# Mutating a nanobody against the isomerase mll1393

The target is mll1393, an uncharacterized isomerase from Mesorhizobium japonicum: MQTRNYLLYDVFTTERLAGNPLAVVLDCKGLDTIAMQAIAREFNLSETVFVLPPDNPKHKNRIRIFTPDYEMPFAGHPTVGSAIALAELAGESGAGIFVLEENIGPVRCAVSRHDGAAFAEFDLAKLPEPLQLEADPQAIGAALGLAPHEIGFENHRVAFWSAGVPYVTIPVANLEAAGRIRLDNQAWSELAPRKSEWAFASPYVYCRETVNHESAFHVRMIVPGTPSYEDPATGSAAAAFAGAIMHFDAPTDGISQLWIEQGLEMGRPSRIRLELTVQGGKLASARIGGHAVKVADGKLFI

The starting binder is a nanobody (VHH): ELQLVESGGGLVQAGGSLTVSCAASGFTFSRYAMGWSRQAPGKERELVAGISSGGSTYYADTVKGRFTISRDNAKNTLYLQMNSLKPEDTAMYYCARQDYGRYDYPSFDYWGQGTQVTVSG

Numbering runs sequentially along each chain, without an antibody scheme. The site on the target combines a helical stretch, N185 to L191, with loops around D69, W198 and T226. The binder's CDR1 loop meets the helix, CDR2 lies against target E197 and W198, and CDR3 reaches across the site. All structures and binding effects described here come from computation, and none from measurement.

Each mutant is made from the incumbent, the best design so far, and compared with it.

Mutant 1. R97->K and Q98->G alter the base of CDR3, where R97 has no steady target contact and Q98 hydrogen-bonds to the backbone of target W198. Predicted affinity is lower, so the starting design stays. Neither new residue holds the target, and binder D99 and Y110 each lose a hydrogen bond to target T226. Glycine may loosen the loop, although the lysine could also contribute.

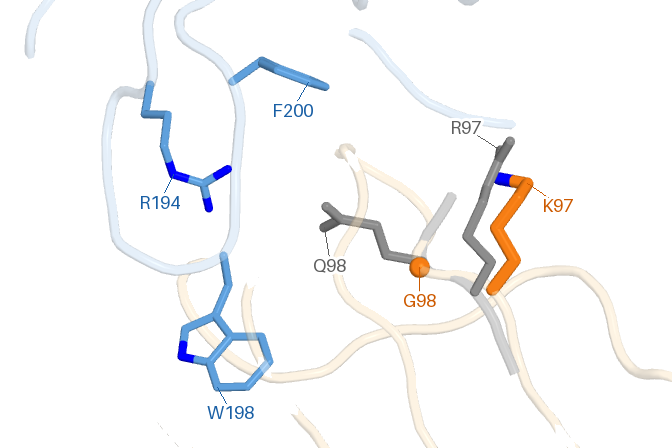
Close-up of R97->K and Q98->G near target R194, W198 and F200, with old side chains gray, new ones orange and target residues blue. Here and below, any dashes link polar atoms that lie close in one sampled model; some don't hold up in repeat predictions, and the text doesn't count them.

Mutant 2. Q98->D replaces the same glutamine, while D104->N changes a CDR3 residue hydrogen-bonded to target S196. The pair is computed to be favorable and gives a new incumbent. N104 keeps that bond, D98 only grazes target W198, and binder Y100 gains packing against target T226. The loop may settle better, but neither mutation can be credited alone.

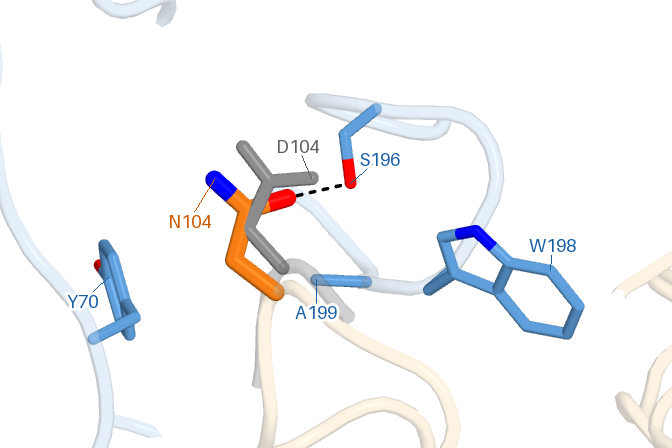
D104->N beside target Y70, S196, W198 and A199.

Mutant 3. R31->D reverses a charge in CDR1, where R31 hydrogen-bonds to target S189, A192 and R194 and rests against F200. Predicted affinity is far lower, and the mutation is dropped. The binder can no longer be placed reliably. Aspartate probably fails because its short side chain cannot donate hydrogen bonds to the backbone of S189 and A192.

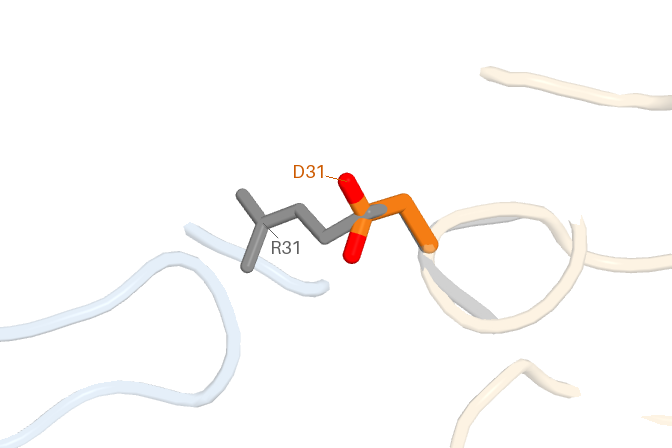
R31->D, with the incumbent superimposed on the mutant's pose.

Mutant 4. S52->N changes a CDR2 serine that hydrogen-bonds to target E197 and sits against W198, and Y103->F changes a CDR3 tyrosine that skims target D69, W198 and A199. The result is computed to be strongly unfavorable, and the incumbent stands. No dependable binding geometry emerges. Crowding by asparagine is plausible, but so is a role for the lost tyrosine hydroxyl.

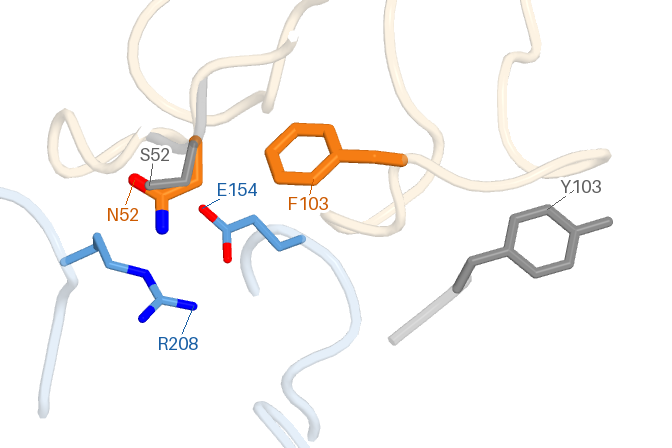
S52->N and Y103->F with target E154 and R208, the incumbent superimposed on the mutant's pose.

Mutant 5. Y58->W in CDR2 accompanies N104->D and S107->K in CDR3. Y58 leans on target W198, N104 bonds to target S196, and S107 has no lasting partner. Predicted affinity is essentially unchanged, so nothing is kept. K107 forms a salt bridge with target D69 and D104 adds packing against target K195 and A199, but W58 hardly reaches W198. Gains and losses may cancel.

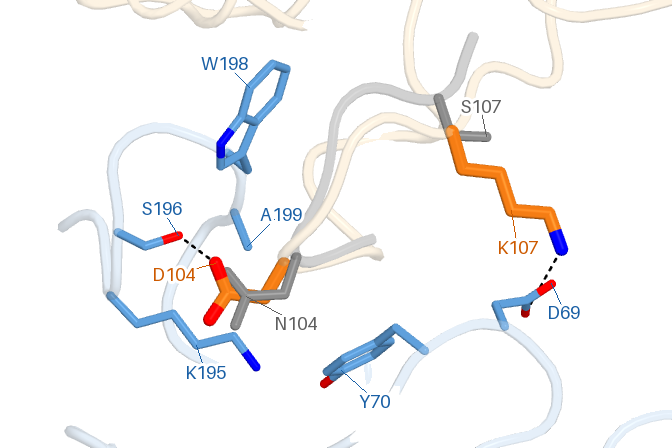
N104->D and S107->K among target D69, K195, S196 and A199.

Mutant 6. N104->D and S107->K now come alone, again replacing the partner of target S196 and an unengaged serine. Predicted affinity is slightly higher, making this the incumbent. D104 bonds to S196 and lies against target K195, while K107 again pairs with target D69. Complementary charges probably help, and the comparison with mutant 5 suggests that Y58->W carries a small cost.

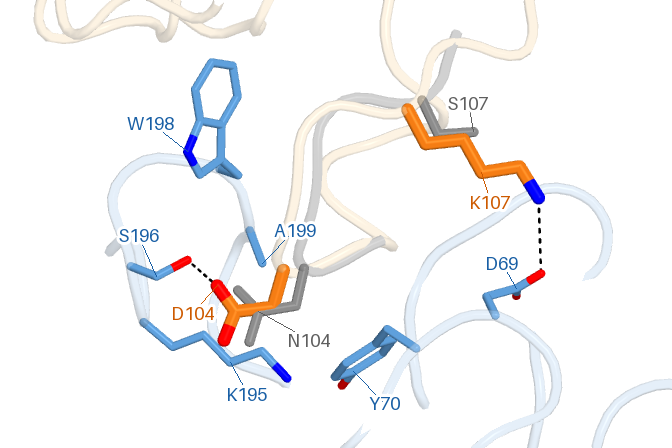
N104->D and S107->K with target D69, Y70, K195 and S196.

Mutant 7. T28->K replaces a CDR1 threonine hydrogen-bonded to target E190, and F108->M replaces a CDR3 ring that brushes target W198. Predicted affinity is probably lower, and neither is retained. K28 touches E190 without a hydrogen bond, and binder K107 loses its salt bridge. The phenylalanine may help position that neighboring lysine.

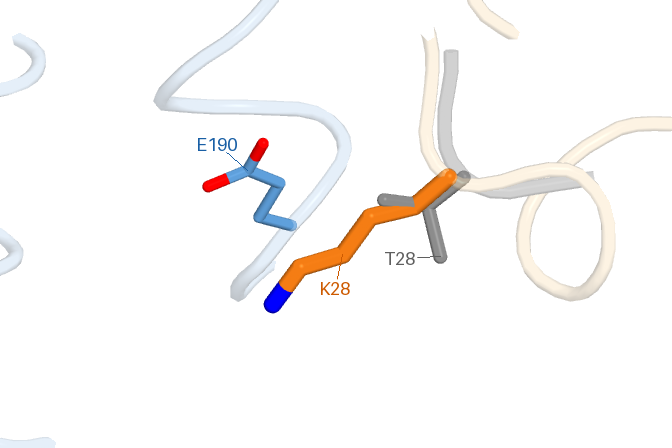
T28->K next to target E190.

Mutant 8. T28->R alone replaces the threonine bonded to target E190. The computed effect is about neutral, so threonine stays. R28 forms a salt bridge with E190 and bonds to its backbone, while binder Y58 loses its packing against target W198. The new bonds may only repay the cost of ordering and desolvating a long, charged side chain.

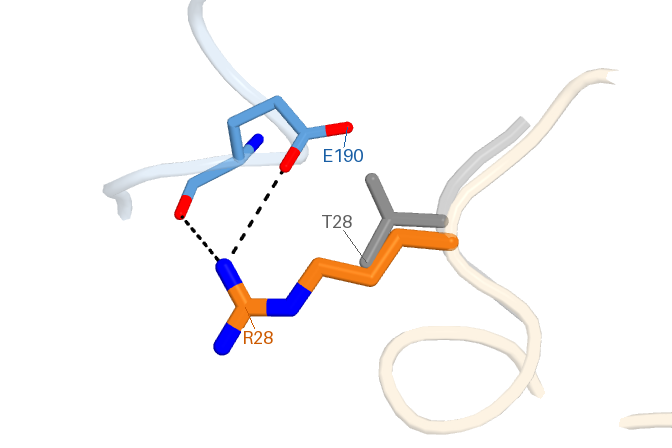
T28->R next to target E190.

Mutant 9. S30->N changes a CDR1 residue with no steady contact, and D99->N neutralizes a CDR3 residue that lies against target G225 and T226 and hydrogen-bonds to the latter. Together they are computed to be slightly favorable, and both enter the incumbent. N30 remains unengaged and N99 keeps the hydrogen bonds. Binder Y100 now reaches target G225, and binder R102 bonds to the backbone of target P224, suggesting a better fit along this loop.

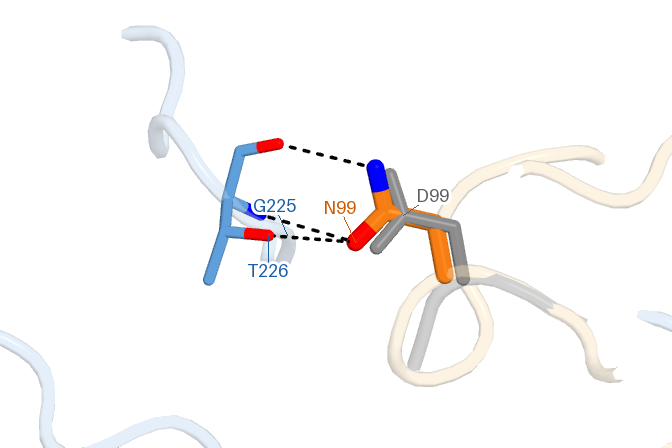
D99->N beside target G225 and T226.

Mutant 10. T28->K again replaces the partner of target E190, this time with N30->S at a position lacking steady contacts. Predicted affinity hardly moves, and the incumbent remains. K28 rests against E190 without a salt bridge. This hints that F108->M is the liability in mutant 7, though the backgrounds differ.

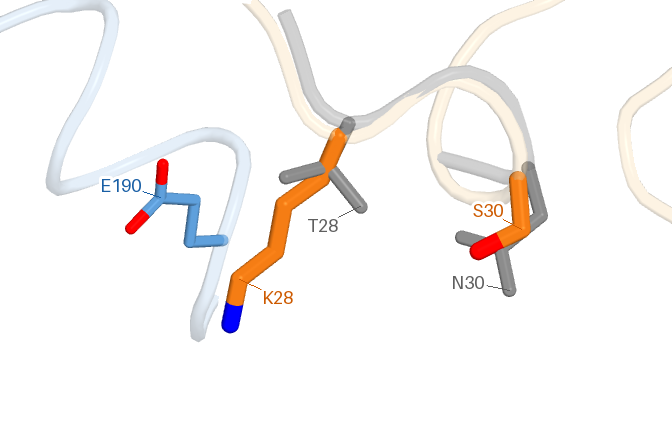
T28->K and N30->S with target E190.

Mutant 11. R31->Y, G50->F and R102->Y put an aromatic ring in each CDR. R31 bonds to the target backbone at S189 and A192, R102 does so at P224 and P227, and G50 grazes target W198. Predicted affinity is far lower, and all three are discarded. With no trustworthy pose, contacts cannot identify the cause, but lost arginine bonds and added bulk are both candidates.

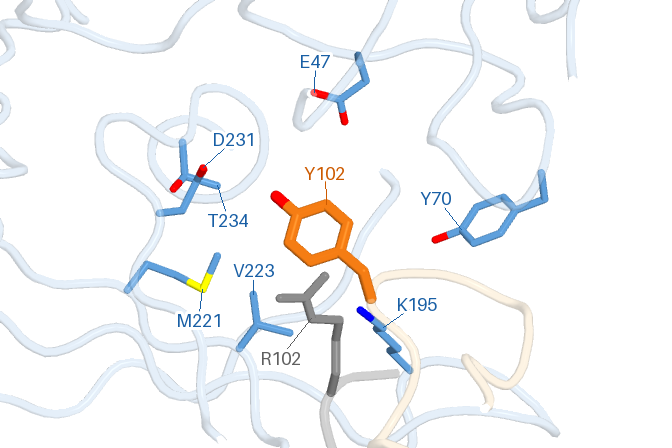
R102->Y with target Y70, K195, M221 and V223, the incumbent superimposed on the mutant's pose.

Mutant 12. G50->A adds a methyl group near target W198, while N30->S and N99->D revert the unengaged CDR1 position and a partner of target T226. The combination is computed to be slightly unfavorable and is set aside. A50 packs against W198, but binder R102 loses both bonds to the target backbone, which may outweigh the added packing.

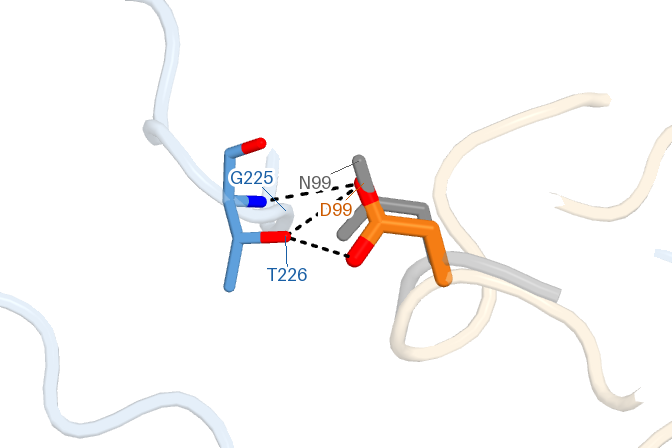
N99->D beside target G225 and T226.

Mutant 13. The same reversions, N30->S and N99->D, accompany R102->K, which replaces the arginine bonded to target P224 and P227. Predicted affinity is lower, leaving the incumbent in place. K102 merely lies against target G225. Lysine's single amino group probably cannot span two backbone carbonyls as arginine's guanidinium can.

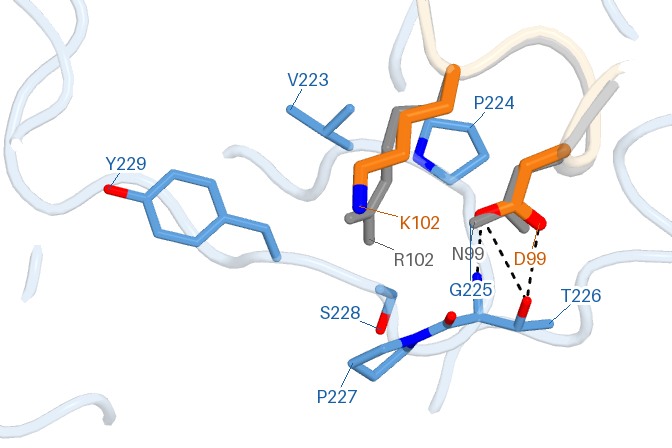
R102->K and N99->D along the target loop from V223 to Y229.

Mutant 14. N30->S and N99->D now join F108->Y, which adds a hydroxyl to the ring brushing target W198. This is computed to be strongly unfavorable and is not kept. Y108 still makes only slight contact, while binder R31 loses its bond to target R194 and binder R102 its bond to target P224. The milder mutant 12 shares the reversions, so suspicion falls on the hydroxyl, though the contacts do not explain so large a drop.

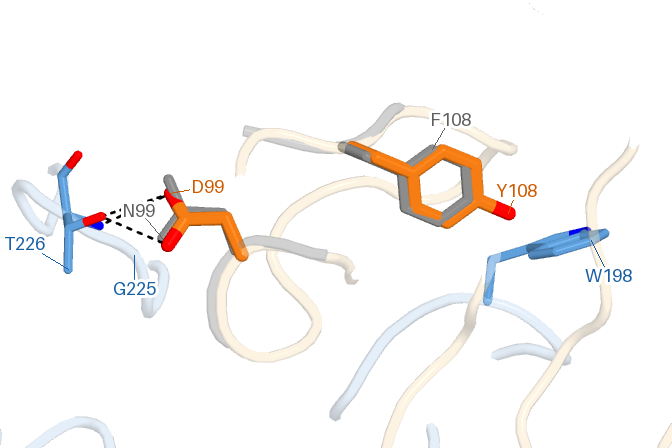
N99->D and F108->Y with target W198, G225 and T226.

The overall best is mutant 9, which carries S30->N, Q98->D, D99->N and S107->K and has far higher predicted affinity than the start: ELQLVESGGGLVQAGGSLTVSCAASGFTFNRYAMGWSRQAPGKERELVAGISSGGSTYYADTVKGRFTISRDNAKNTLYLQMNSLKPEDTAMYYCARDNYGRYDYPKFDYWGQGTQVTVSG

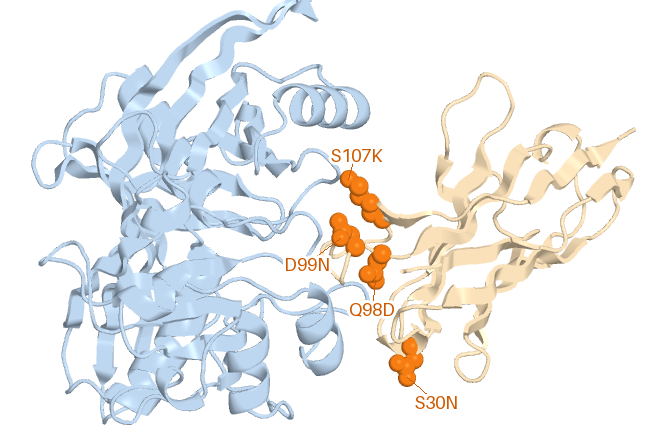
The final complex, with the target pale blue, the binder pale orange and side chains that differ from the start as orange spheres.

For this target, the predictions favor hydrogen-bond donors that reach its backbone, notably binder arginines at 31 and 102. They also favor complementary charges, with binder D104 near target K195 and binder K107 opposite target D69. Binder N99 and Y100 fit the loop around target T226, while compact A33, S52 and P106 surround target W198. The benefits of D98, N99 and K107 appear only alongside other mutations.

Positive charge at binder position 28 brings no predicted gain. The models argue against an acid at 31 and, less certainly because the mutations come in groups, against glycine at 98, large residues at 50, enlarging S52, or replacing R102 or F108.